Editing a Minibinder Against Flagellar Assembly Protein H

A phenylalanine juts from a helix of flagellar assembly protein H from Lachnospiraceae, amid leucines and a methionine, with charged side chains farther out. An 84-residue minibinder was modelled against this surface. All structures and binding effects described here were computed, not measured.

Target sequence: MKSQQYTLEEIFQKKLLLLIPFYIFSHETQFSEYEKNKTKLRLLQEEYEIIKSKLEEFLNRGIISEYTRCTIMDMSNKVLEHIAIKYNSVREGVSAVMGGKVLEYEAKTIKREGIREGIRQGLEQGLEQGIIGTVSILRNLGVPAQTILVKIQEQYHLSPEAAQAYL

Starting binder: SEELEKEMLRAKGRVRITLALQFGNYKELVKEDLKEKLGQGYIDEEEYKELRKESDKFLKIAHRNYLKLKLAEVEEKYAEKAKQ

Predicted structure:
């Protein structure tokens, strides 16, 4: 991203919204200054309040789905955790803006819309049940345990240690 | 205990799989979005190549560091259980 000089305005005008999580890199060289200066940190937080507001505007206009908005917000937090790991005030200050109450899910709304968190939870649980079911079927067919171990590692991309835990 | 160790390893495995799916999905979304923007003329081919390279690099690093943080959370949870 440092080799790309997109401003926040250009990102929204070009509709490059999925690059928003990487926008924080434009501020990376200033993190030590932001950590020491609450006024400058507040300005960064205000910029992210604008990002959040613009994403909500685009959602309301139907330009993006709720899934897309949540995906951008969630990835923004993940990238922030990475690049601001040594700067607690920056990380916490931006995360507080980005991880606000909108990302706290009401279970009915999230499940009804089939959105990011419900899909993620279902994939986690379904994947584990799939592994358990596969092991059970293979055992019932008389497949040797060592063969089961190899097959579930291949099918589910498990480490040998993780695969052993299902046997 | 042996049962707590097995439980921890399974929890770690679930974290690895979940994050791989999430970061893999995001990488594909970014790739598809950049291809669309290239086709619409919002970016040119050189911008596309550079954005693909930069986004892939940062997603790989973000995935690795976020996985490290999440695995540490699992280990702390099970260390606390072992004290009980």
């Amino acid at each position: 991203m440092k080799s790309q000089q997109y401003t926040l305005e250009e990102i929204f005008q070009k509709k490059l919204l999925l690059l928003i999580p990487f926008y924080i890199f434009s501020h990376e060289t200033q993190f030590s200054e932001y950590e020491k200066n609450k006024t400058k940190l507040r300005l960064l937080q205000e910029e992210y309040e604008i990002i959040k507001s613009k994403l909500e505007e685009f959602l309301n206009r139907g330009i993006i789905s709720e899934y897309t908005r949540c995906t951008i917000m969630d990835m923004s937090n993940k990238v922030l955790e990475h690049i601001a790991i040594k700067y607690n005030s920056v990380r916490e200050g931006v995360s507080a803006v980005m991880g606000g109450k909108v990302l706290e899910y009401e279970a009915k709304t999230i499940k009804r819309e089939g959105i990011r968190e419900g899909i993620r939870q279902g994939l986690e649980q379904g994947l584990e049940q799939g592994i358990i079911g596969t092991v059970s079927i293979l055992r019932n067919l008389g497949v040797p345990a060592q063969t089961i171990l190899v097959k579930i590692q291949e099918q589910y991309h498990l480490s040998p240690e993780a695969a052993q835990a299902y046997l | 205990s042996e049962e707590l160790e097995k439980e921890m390893l399974r929890a770690k495995g679930r974290v690895r799989i979940t994050l791989a799916l999430q970061f893999g999905n995001y990488k594909e979304l970014v790739k598809e979005d950049l291809k669309e923007k290239l086709g619409q003329g919002y970016i040119d081919e050189e911008e596309y190549k550079e954005l693909r390279k930069e986004s892939d690099k940062f997603l790989k690093i973000a995935h690795r560091n976020y996985l490290k943080l999440k695995l540490a959370e699992v280990e702390e949870k099970y260390a606390e259980k072992a004290k009980q």

That phenylalanine, the target's Phe22, met both the first and second helices of the binder. Each mutant was built on the best design so far, the current lead, and compared with it.

The first mutant combined R10N and Y26F in the binder's first helix. Arg10 had rested on target Ala165 and Tyr166, while Tyr26 lay against target Leu18, Phe22, Thr71 and Met75 and hydrogen-bonded to the Leu18 backbone. Predicted recognition of the target was about equal to that of the starting design, which remained the lead. The binder shifted, Asn10 found no lasting partner, and the new ring touched target Leu18, Pro21, Thr71 and Met75. Fresh polar contacts elsewhere may have offset the lost hydrogen bond.

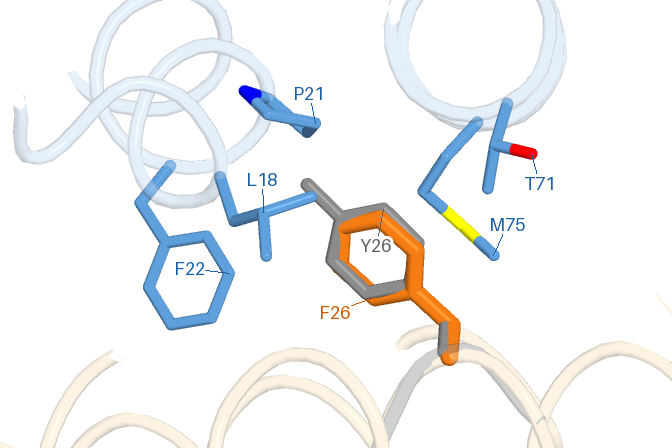
Y26F near target Leu18, Phe22 and Met75, with the old binder laid onto the new pose, the old side chain gray, the new one orange and target residues blue. Dashes in these pictures mark polar contacts in a single prediction; a bond that most other predictions lack is treated as absent in the text.

Q22E and K37R came next. The binder's Gln22 had grazed target Lys78 and Arg120, and its Lys37 had touched target Lys15 and Leu16, hydrogen-bonding to the Lys15 backbone. The computed effect on binding was a large reduction. No reliable arrangement of the complex emerged, so neither edit could be singled out.

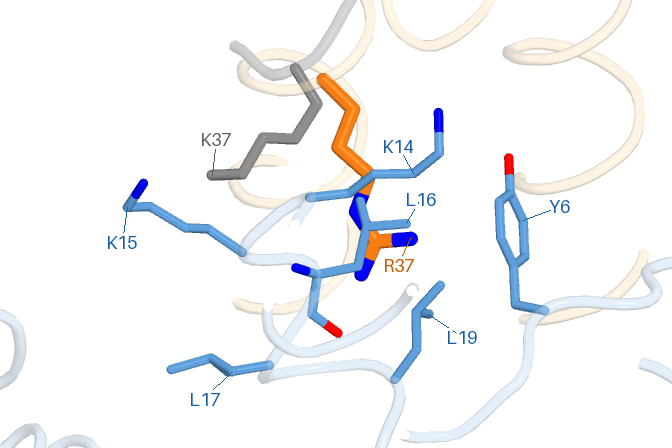
K37R laid onto the earlier design's pose, near target Lys14, Lys15 and Leu16.

Y26H replaced the binder's tyrosine beside target Phe22, and L34G removed a leucine that brushed target Leu16 and Leu19. Versus the current lead, this mutant was predicted to bind far worse. Its placement was uncertain. Histidine may be too polar for this hydrophobic patch, and glycine tends to destabilize helices.

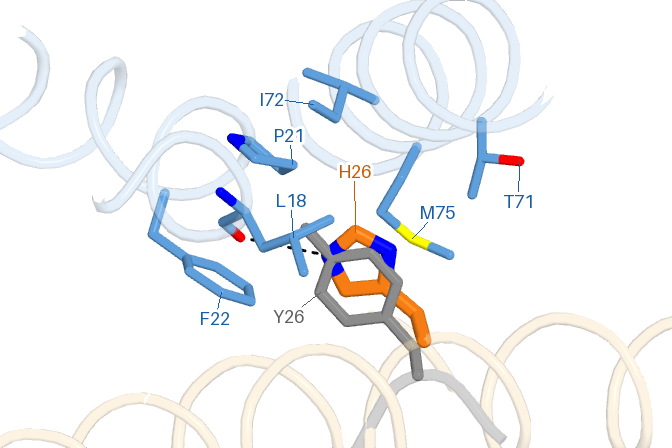
Y26H with target Leu18, Pro21, Phe22 and Met75.

Another mutant paired T18I with Q22E. The binder's Thr18 had touched target Arg120 and hydrogen-bonded to Glu124, while its Gln22 lay at the fringe of target Lys78 and Arg120. The pair was predicted to hurt binding badly, and no dependable pose was found. Q22E had now appeared in two heavy losses despite the positive charges nearby, though never alone.

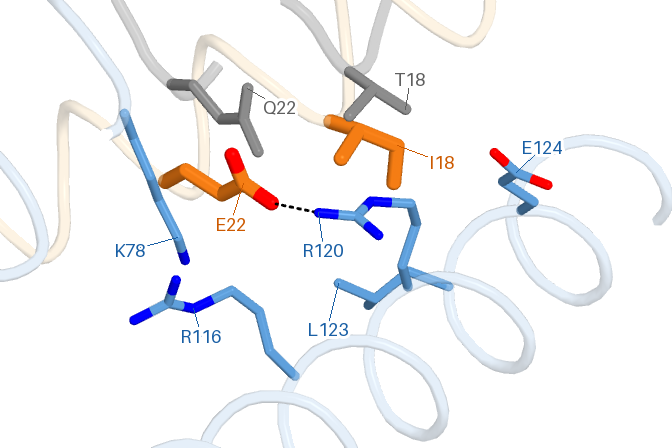
T18I and Q22E with target Lys78, Arg120 and Glu124.

Y26D and L59I altered binder residues on the first and second helices, both of which had touched target Phe22 and Met75. Together they greatly weakened the modelled interaction, leaving the binder without a well-defined position. Burying a charged aspartate among nonpolar side chains was the likelier cost, although the isoleucine was not tested separately.

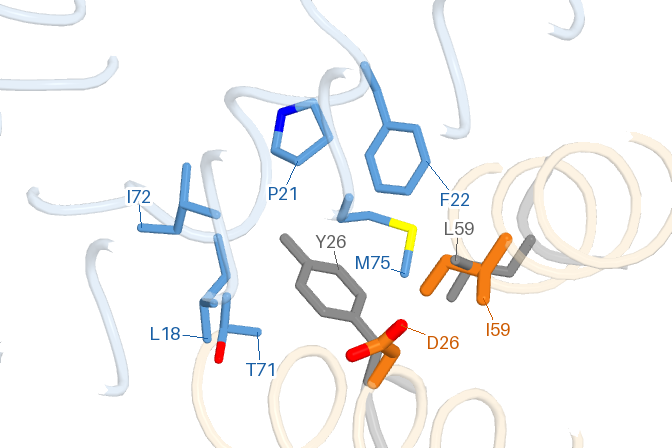
Y26D and L59I laid onto the earlier design's pose, near target Leu18, Phe22 and Met75.

I17V shortened a first-helix residue that had leaned on target Leu127 and Leu158, and L19M replaced one that just reached target Lys78. The combination sharply reduced predicted affinity. With no trustworthy complex to inspect, the cost of such conservative edits went unexplained.

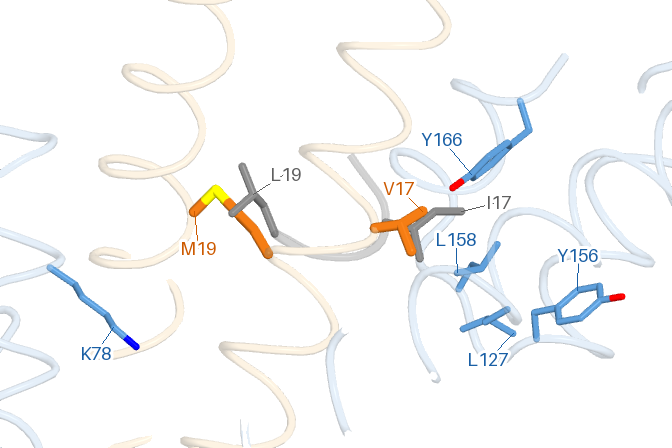
I17V and L19M with target Lys78, Leu127 and Leu158.

K37L and F58M followed. The binder's Lys37 had bonded to the backbone of target Lys15, and its second-helix Phe58 had lain against target Phe22 and Phe25. Predicted recognition improved, and this mutant became the current lead. Leu37 touched target Lys15 and Leu16 without the hydrogen bond, Met58 kept both aromatic partners, and binder Asn25 gained a hydrogen bond to target Tyr67. Removing a positive charge beside the target's lysines may have helped, as may methionine's flexibility between rings.

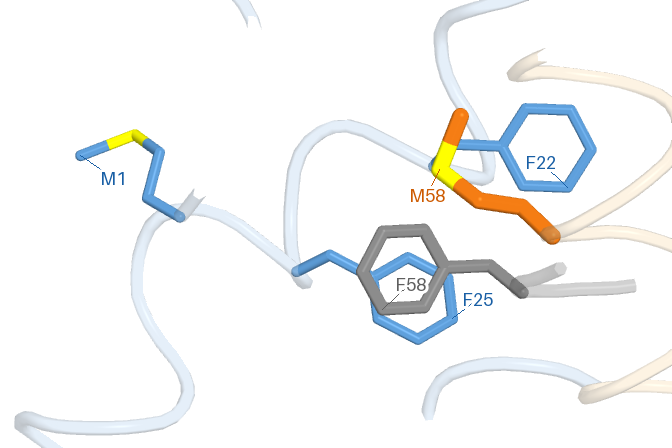
F58M with target Phe22 and Phe25.

L59V trimmed the binder's neighbouring leucine, which now touched only target Phe22. The computed effect on binding was an improvement, and the edit was carried forward. Val59 still met that ring, and binder Tyr26 regained a contact with it that the previous step had lost. The shorter side chain probably let the two helices close around it more comfortably.

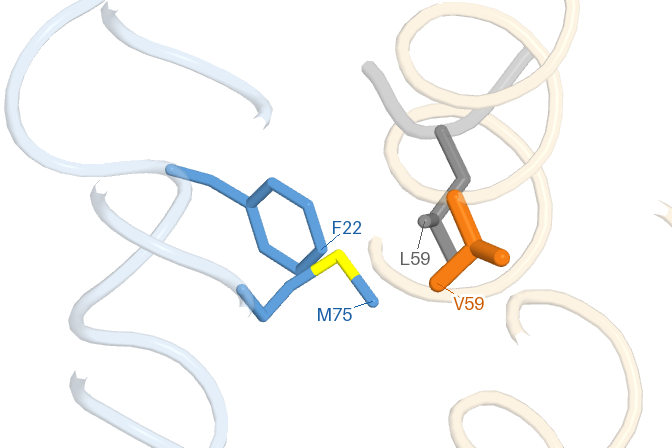
L59V with target Phe22 and Met75.

L9V and N65S shortened binder side chains that had rested on target Glu161 and His82, respectively. Versus the current lead, the mutant was predicted to bind worse. Ser65 still reached the histidine, but Val9 had no steady partner. Lost surface contact was a plausible cause, as was the modest helix preference of both replacements.

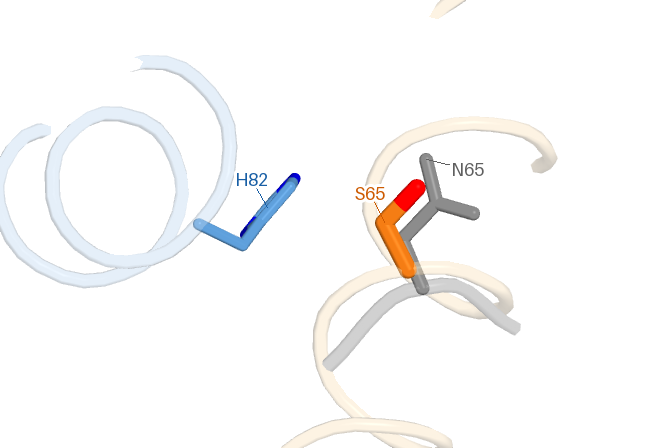
N65S with target His82.

E47A removed a carboxylate from the binder's second helix that had formed a salt bridge with target Lys14 and a hydrogen bond with target Tyr6. The edit was predicted to hurt binding severely. Alanine held no lasting contact, the binder moved, and its Phe23 came away from target Lys78. The glutamate thus appeared to fix the binder's position on the target.

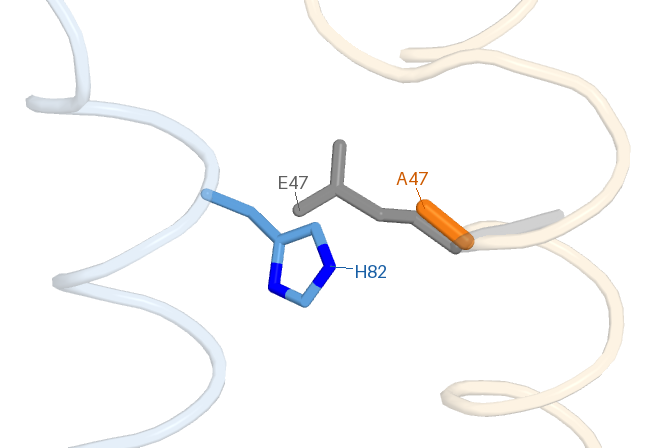
E47A near target His82, with the old binder laid onto the new pose.

R14L and T18I made the binder's first helix more hydrophobic where Arg14 had touched target Glu124 and Thr18 had touched target Arg120. They left the modelled strength of the interaction about the same and were not kept. In a shifted pose, Leu14 met target Leu138 and Lys151, and Ile18 met target Gln155. New packing apparently replaced the old, so T18I was tolerable in this company.

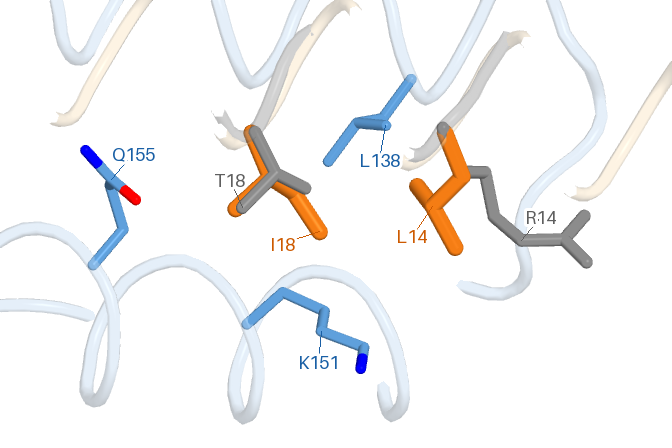
R14L and T18I near target Leu138, Lys151 and Gln155, with the old binder laid onto the new pose.

L21W and V30W placed tryptophans in the same helix. The binder's Leu21 had contacted target Leu123, and its Val30 had skimmed target Leu18 and Leu19. The pair lowered predicted affinity steeply, and no convincing complex formed. One or both rings may have been too bulky for the space.

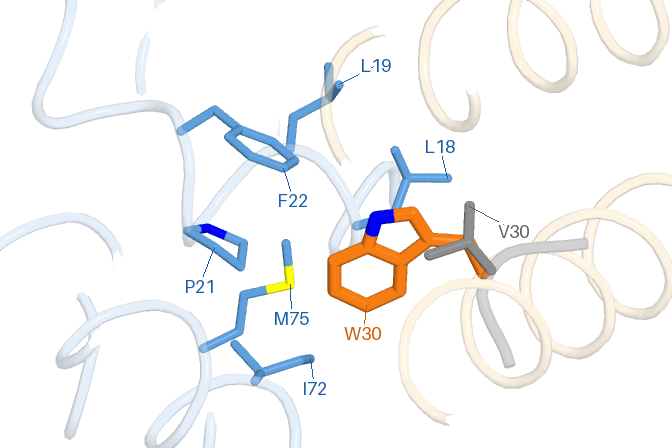
V30W with target Leu18, Leu19 and Phe22.

D33V changed a first-helix residue lying against target Leu18, while Y42K changed the binder's loop tyrosine, which had packed against and hydrogen-bonded to target Lys15. Predicted recognition was far poorer than in the current lead, with no settled pose. A new lysine could have been repelled by the target's lysines, or valine could have disturbed the helix.

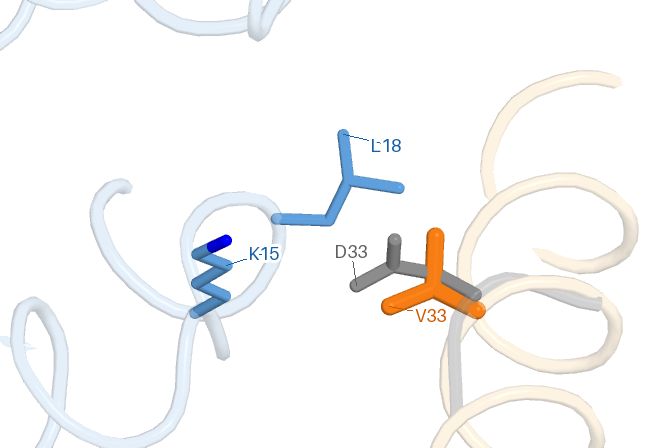
D33V with target Lys15 and Leu18.

E54Y and E73Q each removed a negative charge from the binder's second helix. Glu54 had touched target Lys2, and Glu73 had sat close to the like-charged target Glu81. The computed effect on binding was an improvement, and both edits joined the current lead. Tyr54 lay against target Gln4, and Gln73 only grazed Glu81. Added ring packing, relieved repulsion or both could explain the gain, which came although binder Glu47 lost its hydrogen bond to target Tyr6.

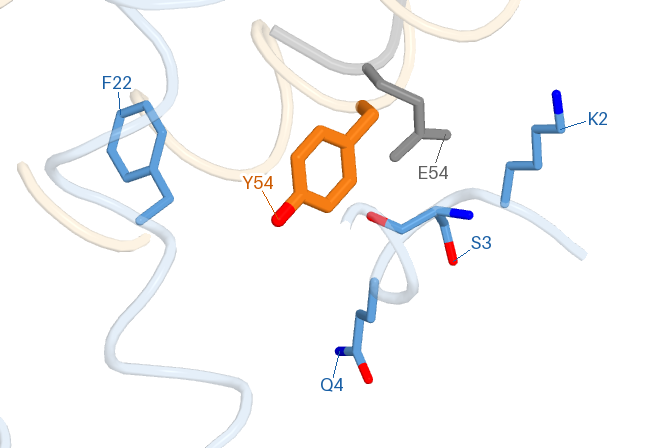
E54Y with target Lys2, Gln4 and Phe22.

Y42N and E47M replaced the binder's partners for target Lys15 and Lys14, respectively. Versus the current lead, this mutant was predicted to bind far worse. The binder was displaced, with Met47 now on target Val79 and His82 and Asn42 just reaching target Phe25. As with E47A, losing the salt bridge probably released the binder from its position.

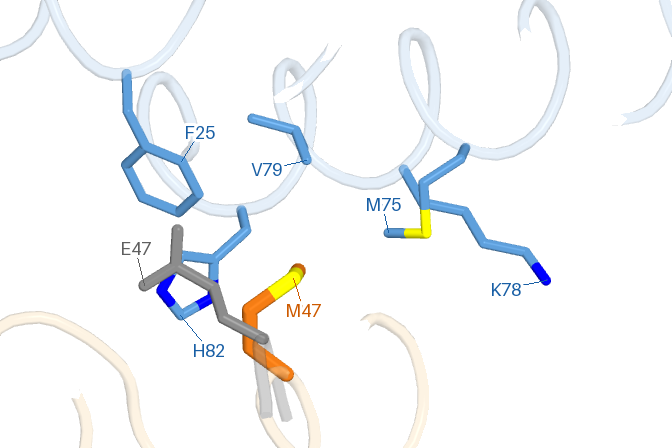
E47M near target Val79 and His82, with the old binder laid onto the new pose.

L34V shortened a binder residue in faint contact with target Leu16, and Y66W enlarged a second-helix ring lying on target Lys78 and Glu81. The pair was predicted to hurt binding. Val34 lost steady contact. Trp66 kept both partners, but binder Leu69 left target His82 and binder Lys70 lost its salt bridge with target Glu81, suggesting that the larger ring crowded its neighbours.

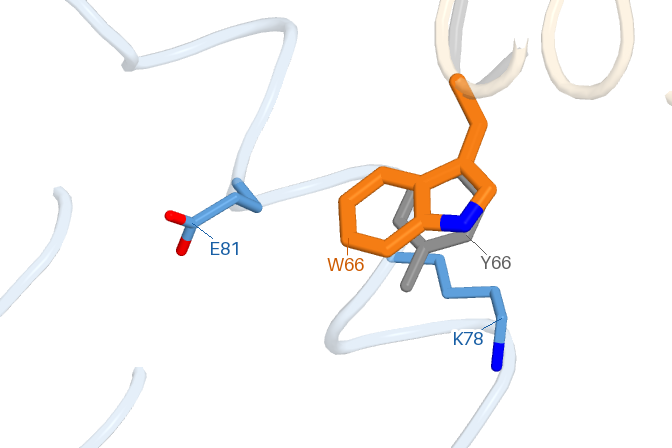
Y66W with target Lys78 and Glu81.

Y42A removed the binder's loop ring and its hydrogen bond to target Lys15. It left the modelled binding strength essentially unchanged and was not adopted. Ala42 made no steady contact, and binder Leu37 also slipped off that lysine. The tyrosine therefore seemed dispensable, so the earlier losses involving this position more likely came from the accompanying edits or the particular replacements.

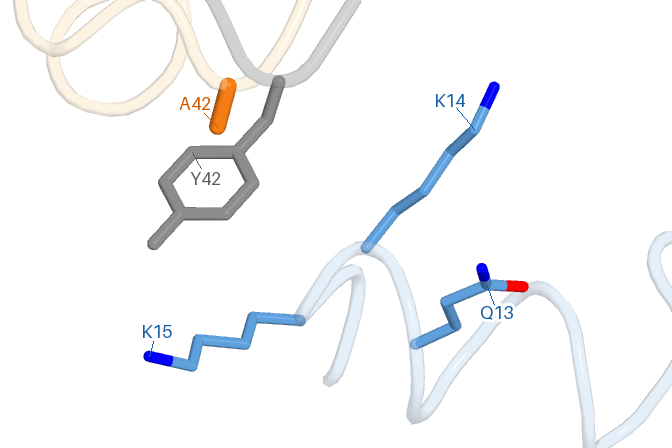
Y42A with target Gln13, Lys14 and Lys15.

N65I put a branched hydrophobic side chain where the binder's asparagine had rested on target His82. This greatly reduced predicted affinity. Ile65 touched target Phe25 as well as His82, but binder Tyr66 and Lys70 both lost their hold on target Glu81. The extra packing probably came at the expense of the fit farther along the helix.

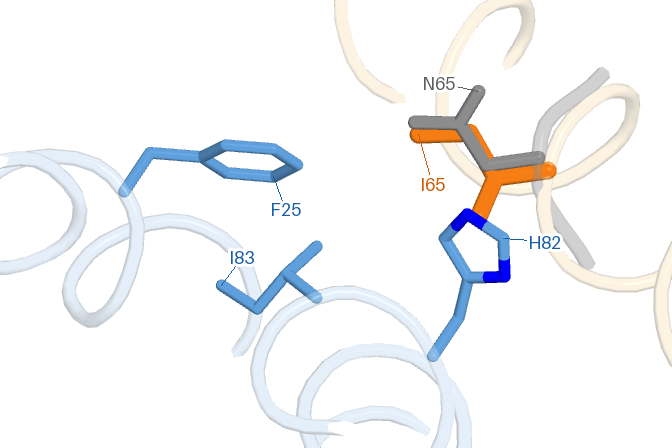
N65I with target Phe25, His82 and Ile83.

The best design overall carried K37L, E54Y, F58M, L59V and E73Q. It was predicted to bind far better than the starting design, with a confidently modelled interface.

Final binder: SEELEKEMLRAKGRVRITLALQFGNYKELVKEDLKELLGQGYIDEEEYKELRKYSDKMVKIAHRNYLKLKLAQVEEKYAEKAKQ

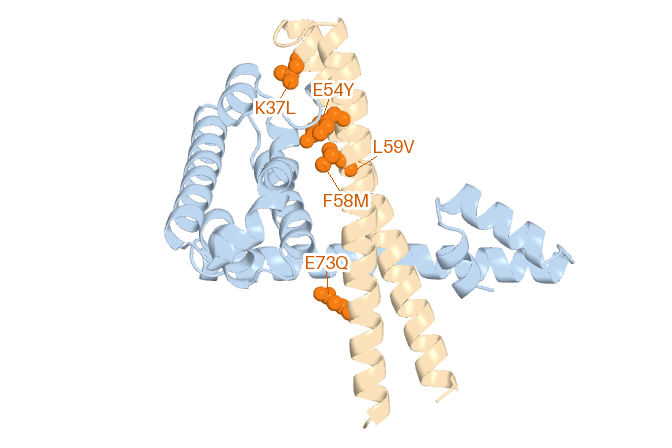
The whole final complex, with the target pale blue, the binder pale orange and side chains that differ from the start as orange spheres.

The predictions favored a snug hydrophobic centre around target Leu18, Phe22, Phe25 and Met75, with tyrosine or perhaps phenylalanine at binder position 26, methionine at 58 and a compact valine at 59. They also favored a glutamate at binder position 47 facing target Lys14, whereas the loop tyrosine was optional. Near target His82 and Glu81, the preferred binder residues were asparagine at 65, tyrosine at 66 and a salt-bridging lysine at 70. Leucine at 37, tyrosine at 54 and uncharged glutamine at 73 belonged to favored pairs, as did the methionine, so their separate contributions remained unknown.

The clearest edits to avoid were removal of binder Glu47 and isoleucine at position 65. On the weaker evidence of paired edits, the predictions also disfavored histidine or aspartate at binder position 26, glutamate at 22, and the added bulk of tryptophan at 21, 30 or 66.